Designing a minibinder against a DUF306 domain

The starting design is a 79-residue minibinder that lays a beta strand alongside a loop of its target, a DUF306 domain-containing protein from Roseobacteraceae. All structures and binding outcomes here are computer predictions, not measurements.

Target sequence: MRGLILAGLLSALVPGAWAGMTLHPENARWVLQSMGGASVDFDASLDLTTPGTVNGKAPCNSFGGKVEGAWPDLSFGPLRMTRRACPELAQEHAFVMALQQVTQAELRDDQLVLRDAAGGELVFSPAP

Starting binder: GRRNIEIDVRFISKDKEAKVYVFAVLEDGEYLLLGGAKAVKRDGVFRAIVRFSVSSDTNKFVVDILFKNRIVPIPIELQ

On the binder's third strand, Tyr31 makes a backbone-to-backbone hydrogen bond with target Met81. Binder Glu30 forms a salt bridge with target Arg80, and binder Asp64 forms another with target Arg83. Nearby, the binder's Tyr21, Phe23, Leu33 and Leu66 rest against a helical target surface running from Leu89 to Gln100.

Each mutant is built from, and compared with, the incumbent, meaning the best design so far. Substitutions are always in the binder, and residues numbered 78 or higher below belong to the target.

Problem: Evaluate Tyr21Thr + Tyr31Met: better binder, worse binder, or equivalent?

Solution: Equivalent, as predicted, so the incumbent stays. On the second strand, the smaller Thr21 only grazes target His93 and Met97, where tyrosine sat firmly. Met31 keeps the backbone bond to Met81 and the packing against Arg83. Binder Lys19 and Val20 gain hydrogen bonds to the helix, perhaps offsetting the lost packing.

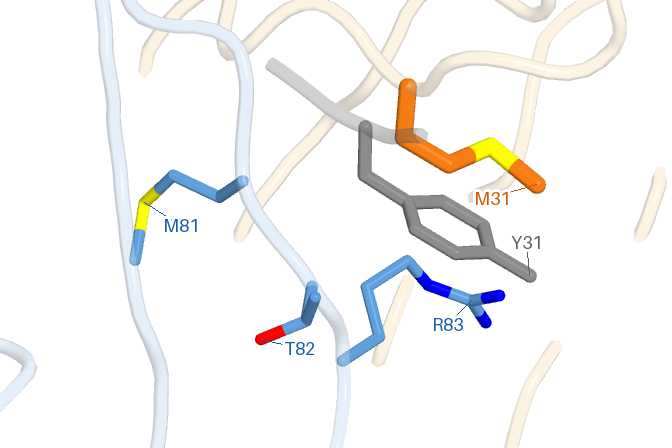
Tyr31Met beside target Met81, Thr82 and Arg83, with the old side chain gray, the new one orange and target residues blue. The close-ups each come from a single predicted structure, whose polar contacts are dashed; the text follows the consensus of the predictions, so the two can differ.

Problem: Rate Phe23Met + Tyr31Trp + Asp64Ser as positive, negative, or null for affinity.

Solution: Null, most likely, in the model, and the incumbent stands. Met23 keeps target His93 but lets go of Arg83, and Ser64 gives up the salt bridge. The pose shifts, with the broad Trp31 ring reaching both Arg83 and His93. In this combination, at least, the bridge appears dispensable.

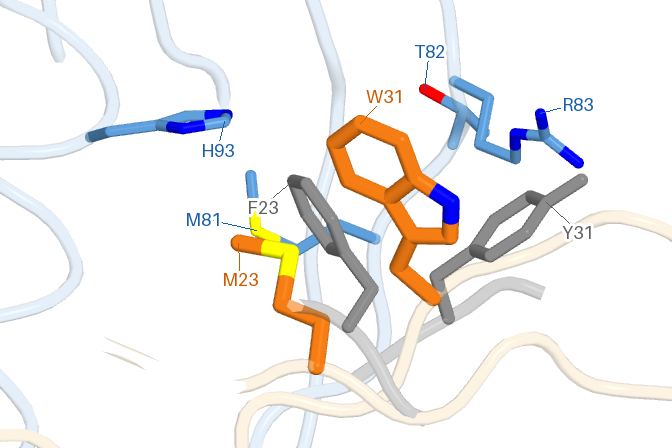
Tyr31Trp and Phe23Met with target Met81, Thr82, Arg83 and His93.

Problem: Weaker or stronger: the binder with Glu30Pro?

Solution: Weaker, by prediction, with no reliable placement on the target. Proline removes the salt bridge to Arg80, but it also lacks a backbone NH and fits poorly in strands. It may distort the binder right beside Tyr31's backbone pairing.

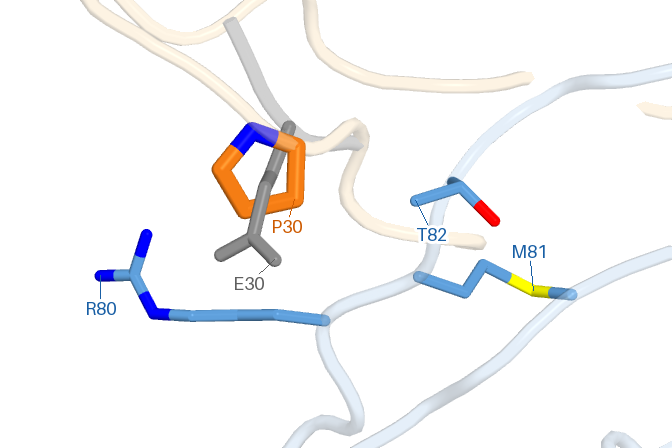
Glu30Pro near target Arg80, Met81 and Thr82.

Problem: Will Asp64Tyr let the binder engage the target more strongly?

Solution: No, far less strongly, the model predicts, and no dependable pose emerges. A bulky ring replaces the sixth-strand carboxylate that paired with target Arg83. Since serine was tolerated here in combination, crowding seems a likelier cause than lost charge alone.

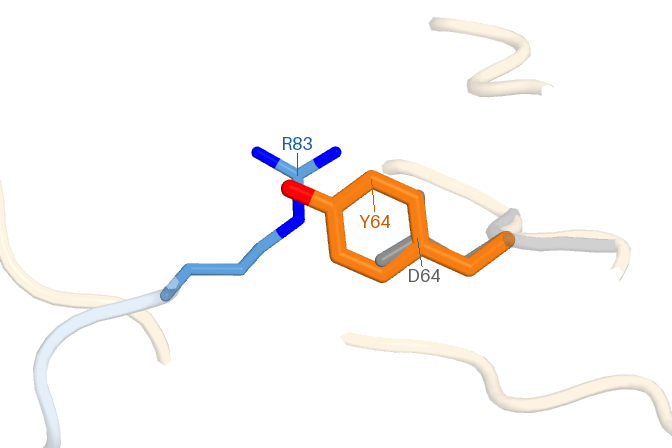
Asp64Tyr, laid onto the earlier design's pose, beside target Arg83.

Problem: Evaluate Leu26Gln + Glu30Lys + Leu66Asn: better binder, worse binder, or equivalent?

Solution: A worse binder is predicted, with an uncertain pose. The leucines that lay against target Arg80 and Leu89 become polar, and lysine puts a positive charge where glutamate paired with Arg80. Any of these could contribute.

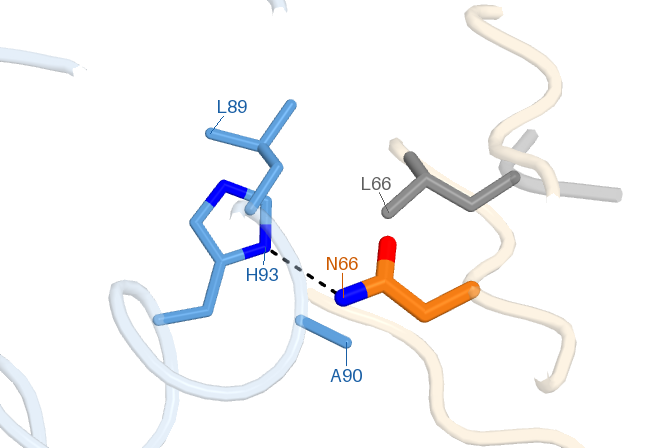
Leu66Asn near target Leu89, Ala90 and His93.

Problem: Rate Leu32Thr as positive, negative, or null for affinity.

Solution: Positive, most likely, says the prediction, and this mutant becomes the incumbent. Leu32 leaned on target Pro78 and Arg80. Threonine keeps the Pro78 contact and adds a hydrogen bond to the backbone of Leu79. A small, strand-friendly side chain with a hydroxyl plausibly suits this exposed stretch of target backbone.

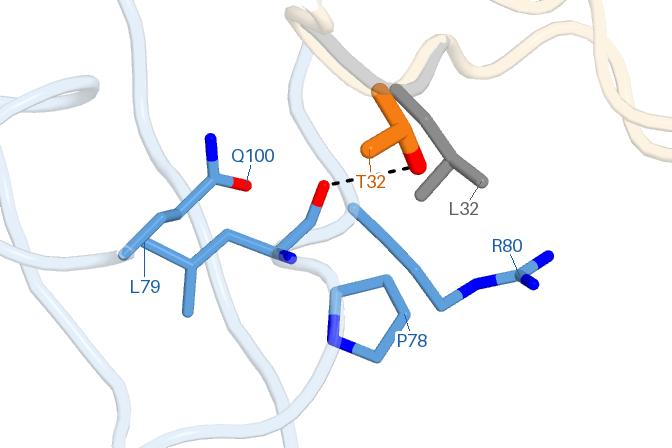
Leu32Thr with target Pro78, Leu79, Arg80 and Gln100.

Problem: Weaker or stronger: the binder with Leu33Ile + Ile71Val?

Solution: Weaker, as modelled. Leu33 spanned target His93, Val96 and Met97. Ile33 holds only Met97 of these, though its backbone still bonds to Gln100. On the seventh strand, Val71 settles against Leu89, which isoleucine only brushed. Isoleucine's earlier branching may fit the helix less well at position 33, but neither substitution is tested alone.

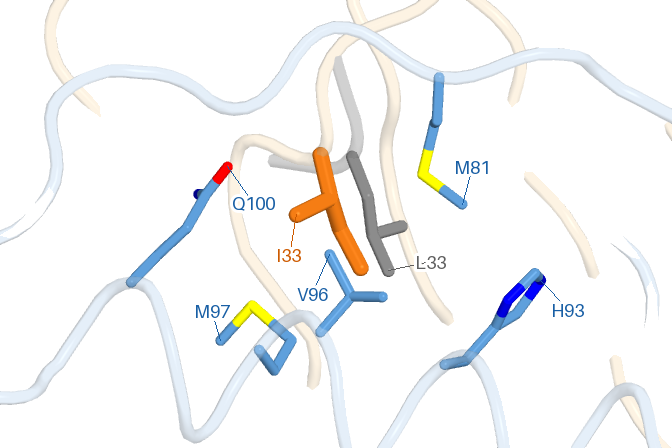
Leu33Ile with target Met81, His93, Val96, Met97 and Gln100.

Problem: Will Glu30Asp + Gly35Val let the binder engage the target more strongly?

Solution: No, less strongly, according to the model. The shorter Asp30 still bridges to target Arg80, and Val35, like the glycine, hardly reaches Met97. The cost may lie elsewhere: Thr32 loses its hydrogen bond to Leu79, and both Phe23's packing and Tyr31's hydrogen bond with Arg83 disappear.

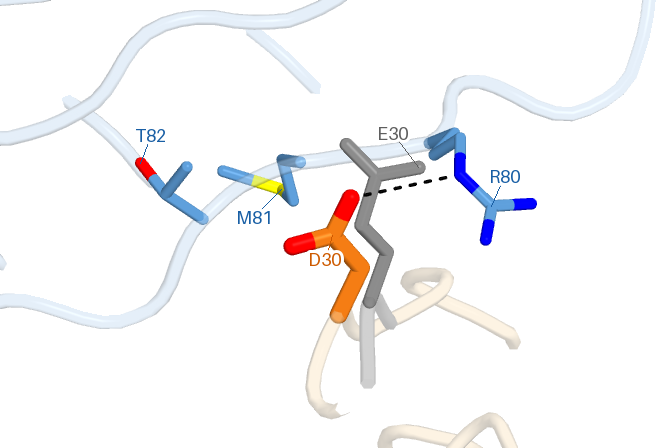
Glu30Asp beside target Arg80, Met81 and Thr82.

Problem: Evaluate Ser13Glu + Lys16Asp + Tyr31Leu: better binder, worse binder, or equivalent?

Solution: A much worse binder is expected, and the model cannot place it with confidence. Ser13 and Lys16 are loop residues with no lasting target contact. The incumbent's Tyr31 both lies against Arg83 and hydrogen-bonds to it, which makes its replacement the main suspect.

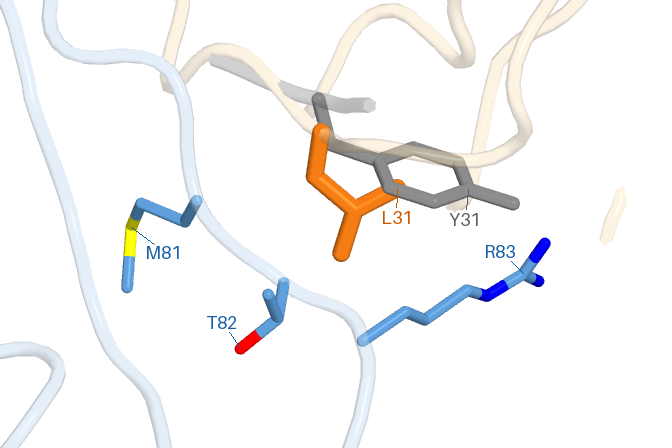
Tyr31Leu near target Met81, Thr82 and Arg83.

Problem: Rate Glu30Leu + Tyr31Trp as positive, negative, or null for affinity.

Solution: Negative, most likely, by prediction. Leu30 trades the salt bridge for packing along target Arg80, Met81 and Thr82. Trp31 keeps the backbone pairing but loses tyrosine's hydrogen bond to Arg83, while Phe23, Thr32 and Leu33 each shed packing. The larger ring may unsettle this interface, although an earlier combination tolerated it.

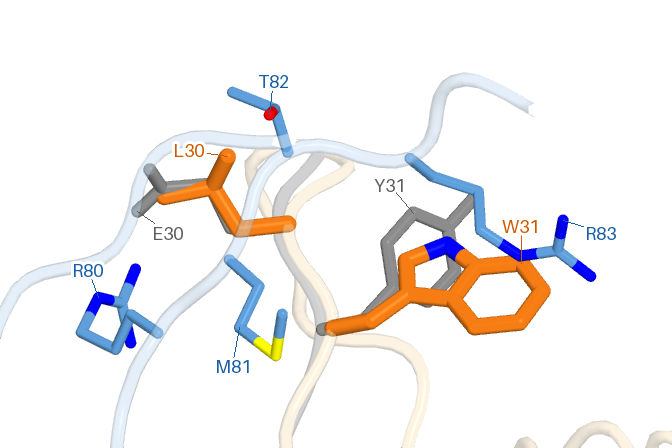
Tyr31Trp and Glu30Leu with target Arg80, Met81, Thr82 and Arg83.

Problem: Weaker or stronger: the binder with Tyr21Asn + Phe23Tyr + Val62Trp?

Solution: Far weaker in the prediction, with no trustworthy pose. Asn21 removes a ring from target His93, while Tyr23 and especially Trp62 add bulk where phenylalanine and valine met Arg83. Crowding around that arginine is plausible, but the effects cannot be separated.

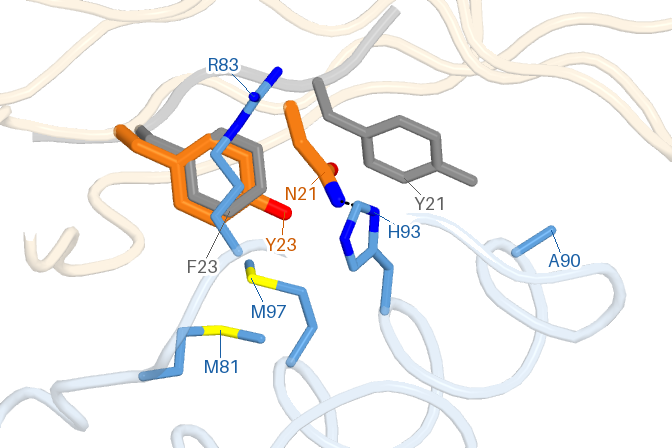
Phe23Tyr and Tyr21Asn with target Met81, Arg83, Ala90, His93 and Met97.

Problem: Will Tyr31Leu let the binder engage the target more strongly?

Solution: No, far less strongly, as computed, and the pose is again unresolved. This substitution alone is enough for a large loss. Methionine and tryptophan also lack the hydroxyl yet kept a pose, so shape probably matters: short, forked leucine may not lie along target Arg83 as a ring or flexible chain can.

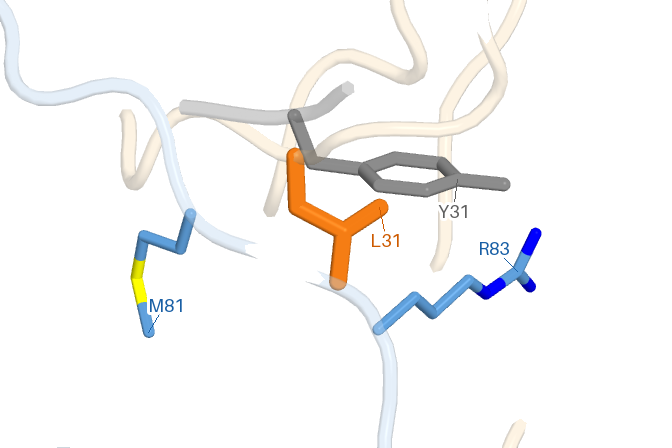
Tyr31Leu beside target Met81 and Arg83.

Problem: Evaluate Asp28Val + Glu30Leu: better binder, worse binder, or equivalent?

Solution: A better binder is predicted, and it takes over as incumbent. Loop residue Asp28 and strand residue Glu30 both formed salt bridges with target Arg80. Val28 makes no stable contact, while Leu30 nestles against Arg80 and Met81. Covering their nonpolar portions may be worth more than exposed charge pairs. This also hints that tryptophan was the burden in Glu30Leu + Tyr31Trp.

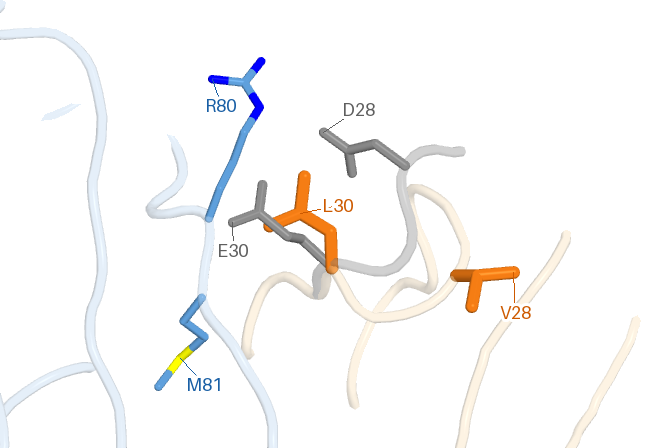
Glu30Leu and Asp28Val with target Arg80 and Met81.

Problem: Rate Lys14Glu + Tyr31Leu + Asp64Tyr as positive, negative, or null for affinity.

Solution: Strongly negative, most likely, in the model, which finds no convincing pose. Lys14 sits in a loop with no regular target contact. The other substitutions each alter a partner of target Arg83, and each was very damaging alone.

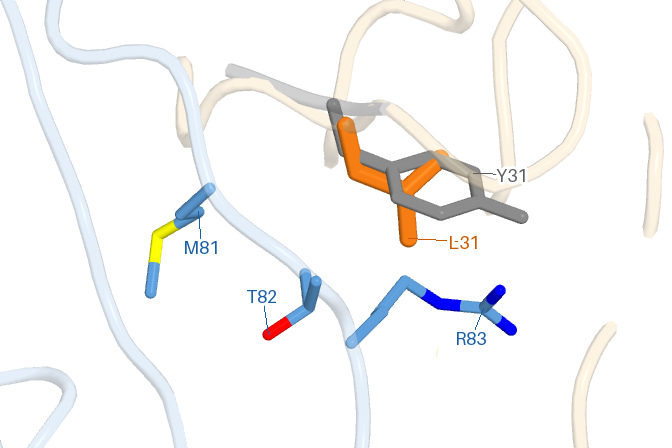
Tyr31Leu, laid onto the earlier design's pose, near target Met81, Thr82 and Arg83.

Problem: Weaker or stronger: the binder with Leu34Val + Asp64Tyr + Ile71Tyr?

Solution: Predicted to be far weaker, with its placement in doubt. Leu34 had no consistent target contact, and Ile71 only skimmed target Ala85 and Leu89. Tyr64 again replaces the salt bridge to Arg83 with bulk, which could account for the loss by itself.

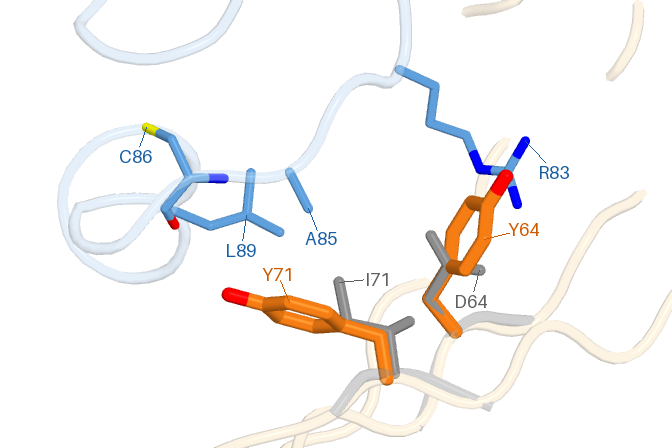
Asp64Tyr and Ile71Tyr, laid onto the earlier design's pose, with target Arg83, Ala85, Cys86 and Leu89.

Problem: Will Val28Asp + Ser55Pro + Pro73Ser let the binder engage the target more strongly?

Solution: Yes, more strongly, the model predicts, making this the new incumbent. Asp28 restores a salt bridge to target Arg80, and Leu30 now also reaches Thr82. On the seventh strand, Ser73 hydrogen-bonds to Arg83, which proline scarcely touched. Position 55 stays clear of the target. The new polar contacts are the likely help, though neither is isolated.

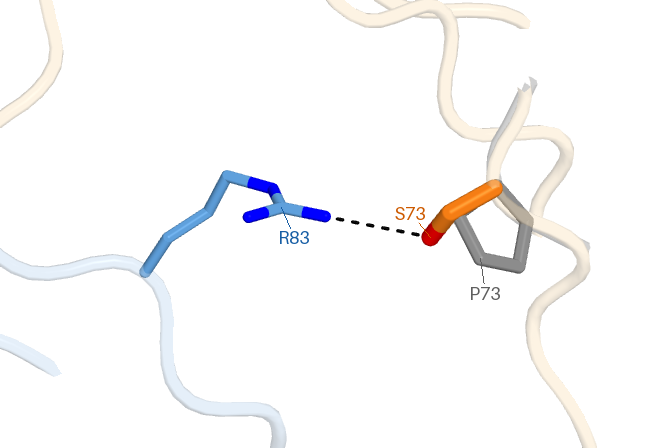
Pro73Ser beside target Arg83.

That mutant is the best design overall, predicted to bind far better than the start and with a confidently modelled interface. Its net changes are Glu30Leu + Leu32Thr + Ser55Pro + Pro73Ser.

Final binder: GRRNIEIDVRFISKDKEAKVYVFAVLEDGLYTLLGGAKAVKRDGVFRAIVRFSVPSDTNKFVVDILFKNRIVSIPIELQ

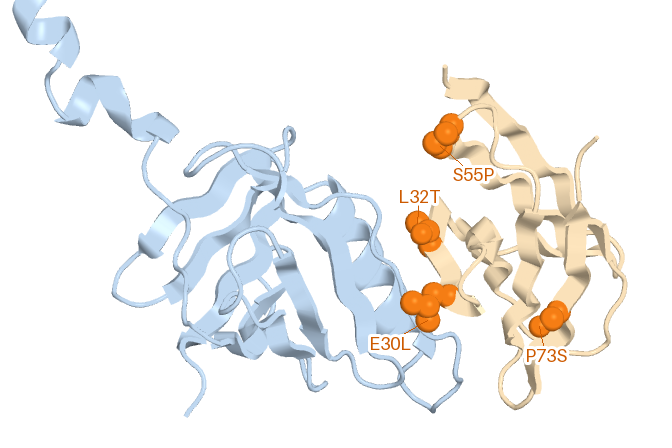
The whole final complex, with the target pale blue, the binder pale orange and side chains that differ from the start as orange spheres.

The predictions favor a binder whose third strand follows the target's loop, with leucine at 30 against Arg80 to Thr82, tyrosine at 31 pairing with Met81, and threonine at 32 bonding to the Leu79 backbone. Target Arg80 is well served by the packing of Leu26 and Leu30 together with the charge of Asp28. Around target Arg83, the favored arrangement is packing from Phe23, Tyr31 and Val62, with compact polar partners in Asp64 and Ser73. The target's helical face takes hydrophobic cover from Tyr21, Phe23, Leu33 and Leu66.

The clearest things to avoid, by these predictions, are proline at 30, leucine at 31 and tyrosine at 64. Isoleucine at 33, tryptophan at 62 and polar residues at 26 and 66 also look unfavorable, though they appear only in combination with other substitutions.